Side-chain replacements in an antibody against TusB/DsrH

A glutamate in a loop supplies the only acidic side chain at this site on the sulfur relay protein TusB/DsrH from Pasteurellaceae. The binder is an antibody Fv. Every structure and binding outcome here comes from computation, not experiment.

Target sequence: MLYTLSKAQYDKQELTTLLAQLQPTDALLLWQDGVLQAVKNPQLFTNRENVVALAQDLQARNLTTTVKTISLEQAVKLTEAFYPQMSL

Starting design: VH: QVQLQQSGPRLVRPSQTLSLTCAISGDSVSNELNYWSWIRQSPSRGLEWLGRTYLDLSWKNDYAVSVKSRITVNPDTSRNQFTLQLNSVTPEDTALYYCARRPHIRSPNNKDYWGQGTLVTVSS VL: QSALTQPASVSGSPGQSITISCTGTSSIAEYMGHITWYQQHPDKAPKVLLYYVSYRPSGVSSRFSGSKSGNTASLTISGLQAEDQADYHCSSKASDTTIVFGGGTKLTVL

The two are predicted to dock like this:
Amino acid sequence: MLYTLSKAQYDKQELTTLLAQLQPTDALLLWQDGVLQAVKNPQLFTNRENVVALAQDLQARNLTTTVKTISLEQAVKLTEAFYPQMSL
Amino acid sequence: QVQLQQSGPRLVRPSQTLSLTCAISGDSVSNELNYWSWIRQSPSRGLEWLGRTYLDLSWKNDYAVSVKSRITVNPDTSRNQFTLQLNSVTPEDTALYYCARRPHIRSPNNKDYWGQGTLVTVSS
Amino acid sequence: QSALTQPASVSGSPGQSITISCTGTSSIAEYMGHITWYQQHPDKAPKVLLYYVSYRPSGVSSRFSGSKSGNTASLTISGLQAEDQADYHCSSKASDTTIVFGGGTKLTVL
């Protein structure tokens, strides 16, 4: 399954609970304003290989992160490999 | 269909540099969803992960501590391949060398791919 | 030695179930959810059987199952068949960026 984070604000407790329920085979994509979560709450994504952030959305906001980044081209391939999708 | 085809010399003298190449078909070395790795196997030590290269904004490398001072793994985007260089080899570096593609995010349909293996002997 | 310890060999008869263990040191305990199991027949590259302890890639028989308790992961092969005779390897992350393999286990089908 592919989960996406697109909002600038999430309740930290709700986000922590949602992430704890993901299966190891699920993918998580941070894009749009959701890339802020990689900077605001980096500890939630440490040691998670199933998490990527869209590089262009980080660059557009002048953000840096230790979360692995992908191009838009690779994000499209990710959506083809992981389905269904759910926006959080 | 993803395929990894290895090439390189099978005999290397002590103190020289071991160099191997892994050519990729069916994928791009610039695919940010994959790690491009080298692993070796010997009867005495079994499988040993040596290191990897991958694209994450820029090209990154991670190396096993045991070889970190001697190893370099490089992508070659123009030829769609990646290479291993291991400096200052000794007979203990004699092994069957594999290249491999490992997905960043594993799934039932997103498989690992391995090259055919190259037996490298380090001897005078 | 490796941070992952496997028995050197195991054996079983056709139709039986067998289990291969893979035990991590305390230094990699936090990474044991990343255990991957490989099967390797002679003169062939290793093939993934299980990843993330218990998940099977497409095309891998349901006779292969995995579990973890504490720092010990287990590969169970049910209904042993002659073609299961191979070497079996476990691997895990050893840090955020590095990987380690166990010493390998030779399975003999009697």

Numbering is sequential along each chain, and residues without a chain label belong to the target. The glutamate, Glu49, starts in a salt bridge with heavy-chain Arg102. CDR-H1 meets Ile70, Ser71 and Gln74, CDR-H2 lies against Lys68 and Thr69, and CDR-L2 covers Gln23 through Thr25.

Variant 1. Is predicted binding better after light-chain Y51F, or not? Result: Better, yes, and the replacement is kept. This framework tyrosine only grazes Thr25, whereas phenylalanine packs against it, as heavy-chain Pro108 now does too. Removing the hydroxyl may let the ring settle closer to the threonine.

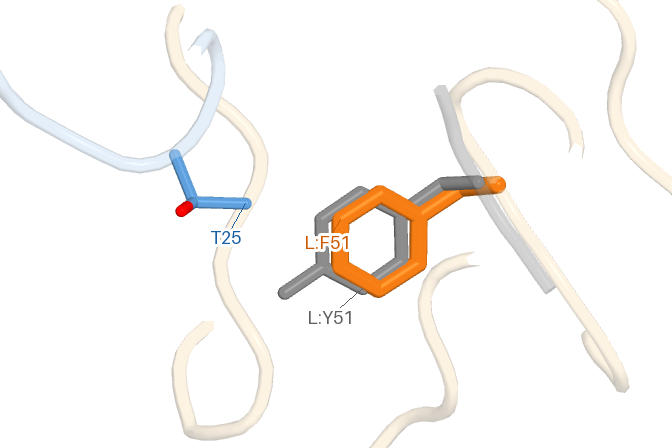
Light-chain Y51F beside Thr25, with the old side chain gray, the new one orange and target residues blue. Here and below, any dashes link polar atoms that lie close in one sampled model; some don't hold up in repeat predictions, and the text doesn't count them.

Variant 2. What is the net effect on binding when the best design so far takes on heavy-chain S30G? Result: Essentially none is predicted, and serine stays. Its marginal contact from CDR-H1 to Gln74 disappears with glycine, so that contact probably contributes little.

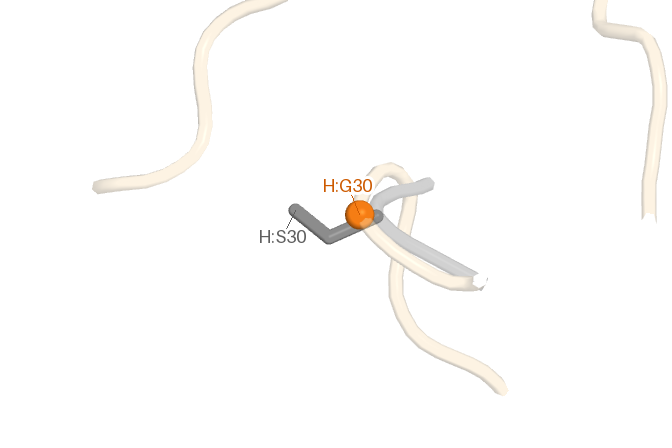
Heavy-chain S30G, with no target residue near enough to draw.

Variant 3. Would heavy-chain R102I disrupt binding to the target? Result: Yes, modelled binding suffers, so arginine stays. Isoleucine at this CDR-H3 position cannot form the salt bridge to Glu49 and finds no steady partner. Light-chain contacts with Glu49 and Pro24 also vanish. New heavy-chain contacts with Gln74 and Glu49 apparently cannot make up the difference.

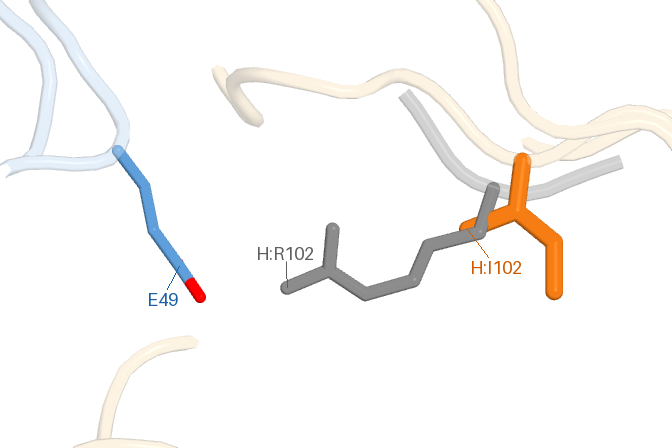
Heavy-chain R102I beside Glu49.

Variant 4. Could heavy-chain H104V cost the binder some of its grip? Result: No, the predicted grip tightens, and valine is carried forward. This CDR-H3 position gives up a hydrogen bond to the Glu49 backbone but still rests against Lys68. Heavy-chain Tyr54 now meets Lys68, heavy-chain Leu57 reaches Ala55, and the backbone of heavy-chain Arg106 bonds to Asn50, although heavy-chain Leu33 leaves Leu78. The smaller side chain may let neighbouring residues seat better.

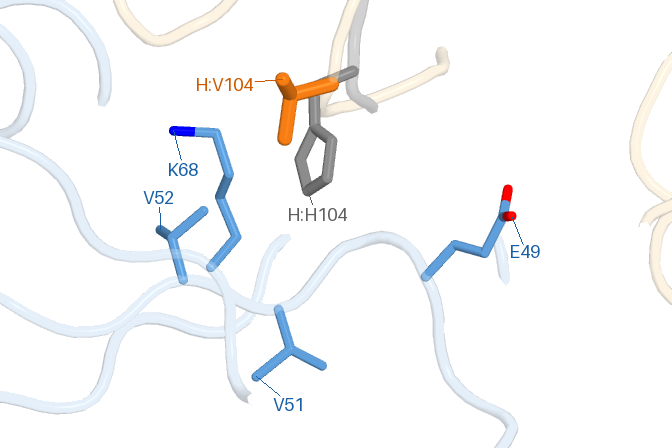
Heavy-chain H104V with Glu49, Val51, Val52 and Lys68.

Variant 5. Is binding better after light-chain E30G, or not? Result: Not better; the prediction is about unchanged, and glutamate stays. This CDR-L1 residue merely brushes Asn47, and glycine makes no lasting contact, so there seems little to lose.

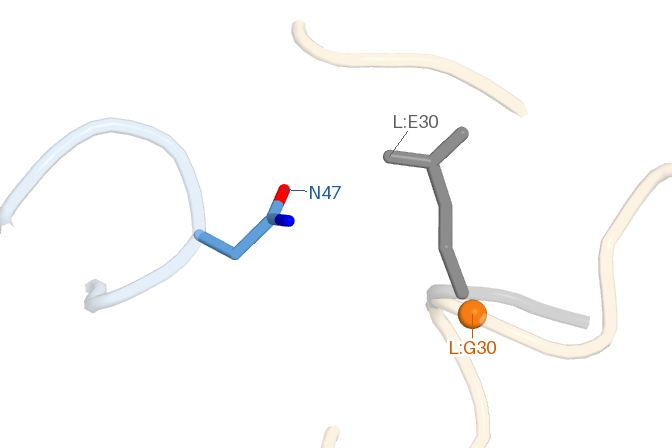
Light-chain E30G beside Asn47.

Variant 6. What is the net effect of heavy-chain I105Y? Result: A large net loss in predicted binding, so isoleucine stays. From CDR-H3, isoleucine nestles against Asn50, Leu78 and Phe82. Tyrosine trades Leu78 for Glu49, Val52 and Lys68, while CDR-H1 and CDR-H2 gain some contacts and lose others. Its bulky, polar-tipped ring probably fits this partly hydrophobic patch poorly and shifts the surrounding loops.

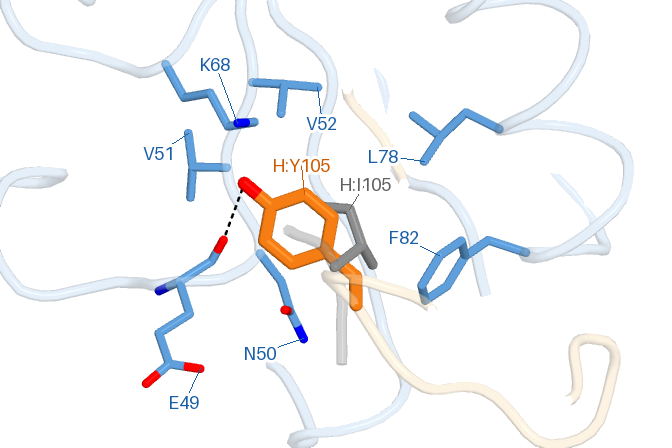
Heavy-chain I105Y among Glu49, Asn50, Val52, Lys68, Leu78 and Phe82.

Variant 7. Would heavy-chain L57M disrupt binding? Result: No, it enhances computed binding and is kept. Leucine in CDR-H2 touches only Ala55. Methionine adds the helical residues Leu58 and Gln59, along with Thr69. Its longer, unbranched side chain plausibly follows a surface that leucine cannot cover.

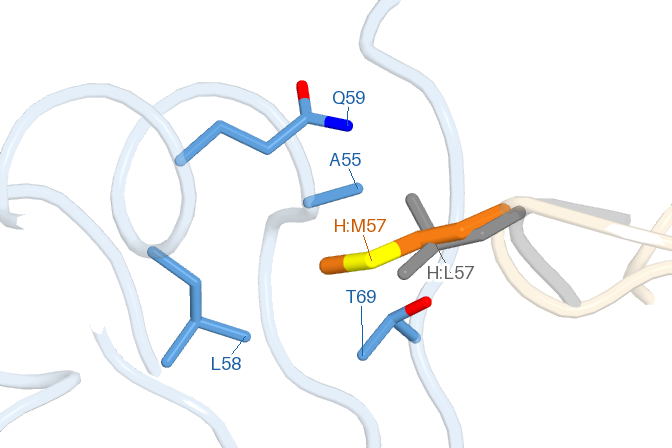
Heavy-chain L57M with Ala55, Leu58, Gln59 and Thr69.

Variant 8. Could heavy-chain E32D/light-chain Y52E cost the binder some grip? Result: No, the modelled grip tightens, and both replacements are kept. In CDR-H1, the shorter aspartate lets go of Gln74 but preserves the hydrogen bonds to Lys68 and Ser71. In CDR-L2, glutamate still touches Pro24 and Glu49, but loses tyrosine's hydrogen bond to Asn50 and puts a like charge near Glu49. These local changes do not explain the gain. New hydrogen bonds from light-chain Glu30 and His34 to Asn47 may help, as may heavy-chain Ile105 reaching Ala27. Neither replacement can be credited alone.

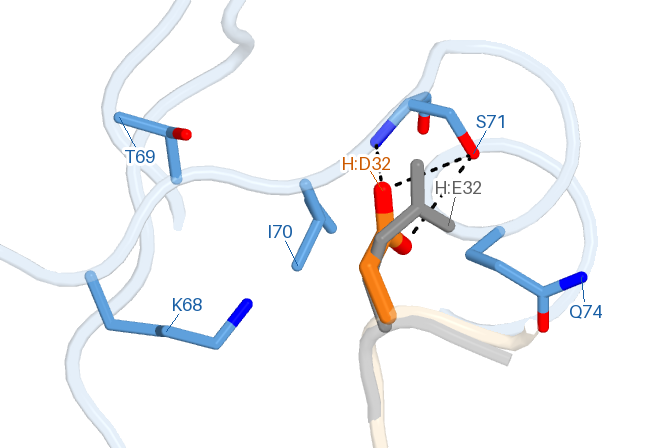
Heavy-chain E32D with Lys68, Thr69, Ile70, Ser71 and Gln74.

Variant 9. Is binding better after heavy-chain R102I in this updated design, or not? Result: It is predicted to be worse again, and arginine stays. The Glu49 salt bridge disappears, and light-chain His34 stops packing against Asn47. A loss in two different backgrounds strengthens the inference that this charge pair matters.

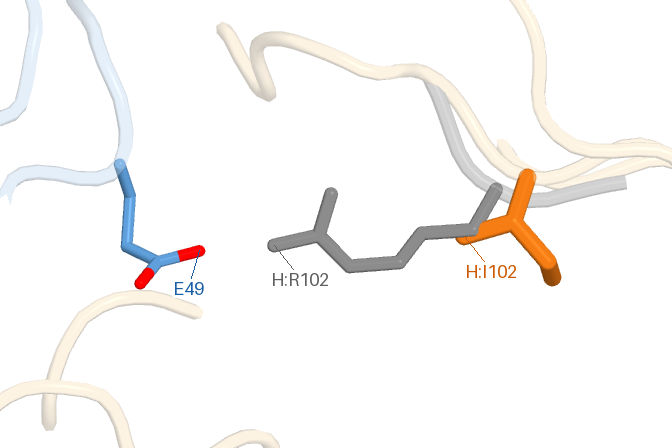
Heavy-chain R102I next to Glu49.

Variant 10. What is the net effect of heavy-chain L33Y? Result: A net loss in computed binding, so leucine remains. Leucine in CDR-H1 lies against Ile70 and Gln74. Tyrosine exchanges Ile70 for Leu78, and heavy-chain Asn31 loses touch with Gln74. The ring may be too large to sit where leucine does.

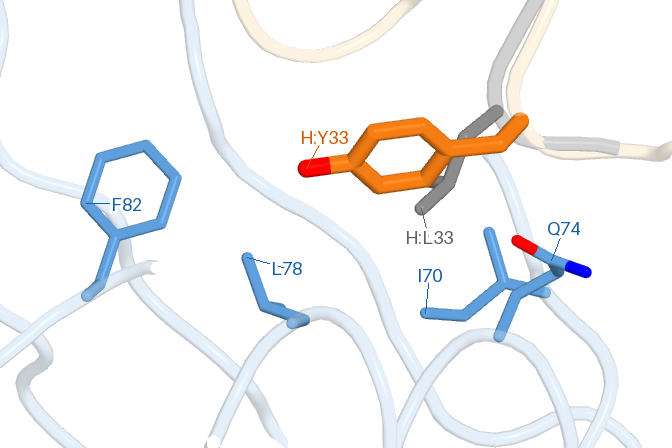
Heavy-chain L33Y with Ile70, Gln74, Leu78 and Phe82.

Variant 11. Would heavy-chain N109D disrupt binding? Result: No, predicted binding looks undisturbed, though the replacement is not kept. Neither side chain at this CDR-H3 position steadily contacts the target, which probably explains why the added charge is tolerated.

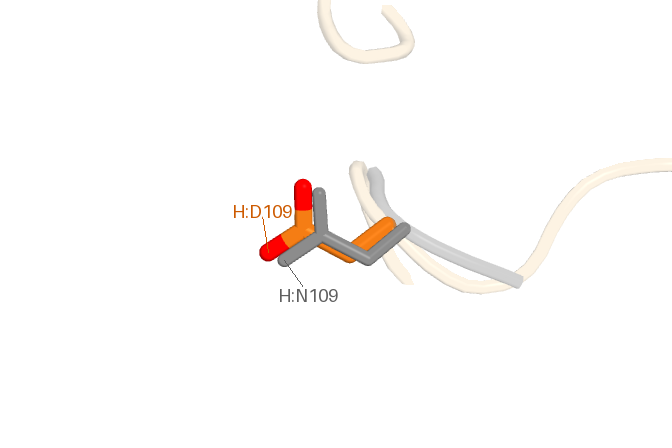
Heavy-chain N109D, with no target residue close enough to show.

Variant 12. Could light-chain Y55W cost the binder some grip? Result: No, the expected grip stays much as before, and tyrosine remains. Both rings cover Pro24 and Thr25 from CDR-L2. Tryptophan swaps a hydrogen bond to Gln23 for packing against it, apparently an even trade.

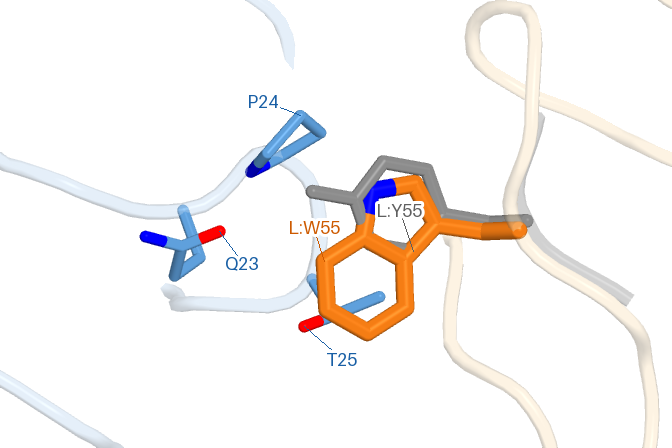
Light-chain Y55W with Gln23, Pro24 and Thr25.

Variant 13. Is binding better after heavy-chain D32Y, or not? Result: It is predicted to be far worse, so aspartate stays. Tyrosine keeps the backbone hydrogen bond to Lys68 and lies along Thr69, Ile70 and Ser71, but both hydrogen bonds to Ser71 are gone. Glutamate and aspartate each make those bonds, suggesting that this loop suits a carboxylate much better than a ring.

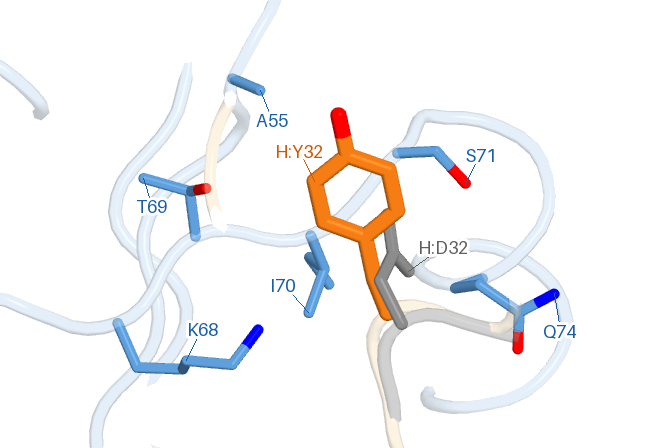
Heavy-chain D32Y with Lys68, Thr69, Ile70, Ser71 and Gln74.

Variant 14. What is the net effect of heavy-chain R106Q/light-chain E52Y? Result: A net loss in modelled binding, and neither is kept. Glutamine in CDR-H3 preserves the backbone hydrogen bond to Asn50, while the restored tyrosine regains its own bond to Asn50 and removes the like charge near Glu49. However, heavy-chain Arg102 loses its salt bridge, and light-chain Glu30 and Tyr31 lose contacts with Asn47. These indirect losses may explain the outcome, which cannot be assigned to either replacement alone.

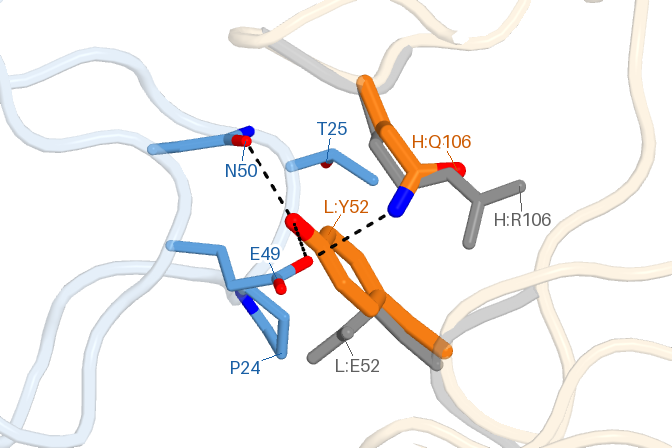
Heavy-chain R106Q/light-chain E52Y with Pro24, Thr25, Glu49 and Asn50.

Variant 15. Would heavy-chain D56P disrupt binding? Result: Yes, predicted binding is severely disrupted, and aspartate stays. From CDR-H2, aspartate rests on Lys68 and hydrogen-bonds to both the backbone and side chain of Thr69. Proline only packs against Thr69, and heavy-chain Met57 loses Leu58 and Thr69. Besides removing those bonds, proline's rigid ring may reshape the loop.

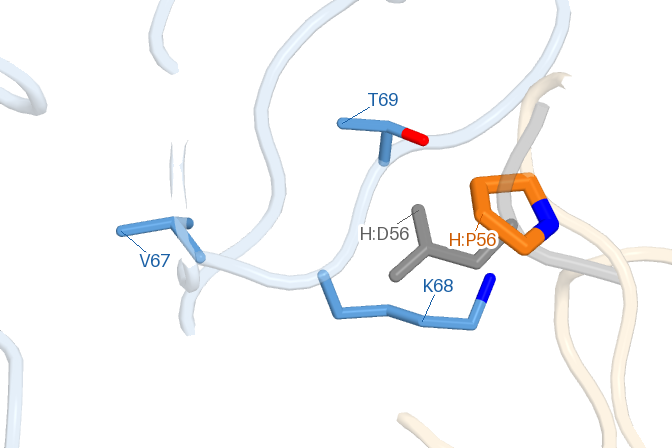
Heavy-chain D56P with Val67, Lys68 and Thr69.

The best design overall is variant 8, carrying heavy-chain E32D/L57M/H104V and light-chain Y51F/Y52E. Its predicted binding is far better than the starting design's, and its interface is modelled with confidence.

Final design: VH: QVQLQQSGPRLVRPSQTLSLTCAISGDSVSNDLNYWSWIRQSPSRGLEWLGRTYLDMSWKNDYAVSVKSRITVNPDTSRNQFTLQLNSVTPEDTALYYCARRPVIRSPNNKDYWGQGTLVTVSS VL: QSALTQPASVSGSPGQSITISCTGTSSIAEYMGHITWYQQHPDKAPKVLLFEVSYRPSGVSSRFSGSKSGNTASLTISGLQAEDQADYHCSSKASDTTIVFGGGTKLTVL

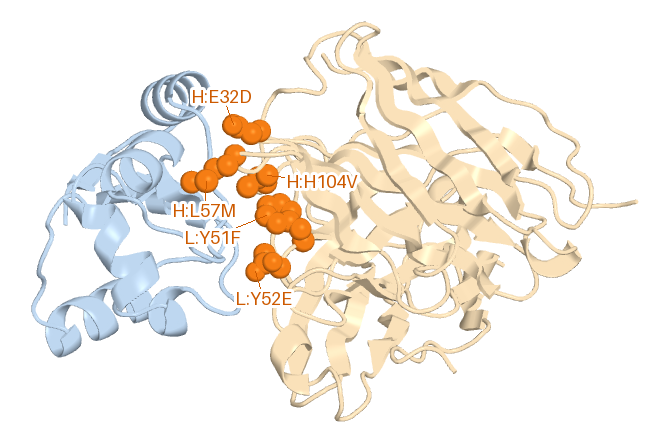
The whole final complex, with the target pale blue, the binder pale orange and side chains that differ from the start as orange spheres.

Against this target, the predictions favor three polar anchors on the heavy chain: Arg102 paired with the target's Glu49, a carboxylate at position 32 bonding to its Ser71, and Asp56 bonding to its Thr69. Around them, they favor nonaromatic, hydrophobic side chains: leucine at heavy-chain 33, methionine at 57, valine at 104 and isoleucine at 105. On the light chain, phenylalanine at 51 suits the target's Thr25, and either tyrosine or tryptophan serves at 55. Light-chain Glu52 is supported only alongside heavy-chain Asp32.

Replacements at positions with little target contact make little predicted difference. The changes to avoid are those that break the Glu49 salt bridge, put tyrosine at heavy-chain 32, 33 or 105, or put proline at heavy-chain 56.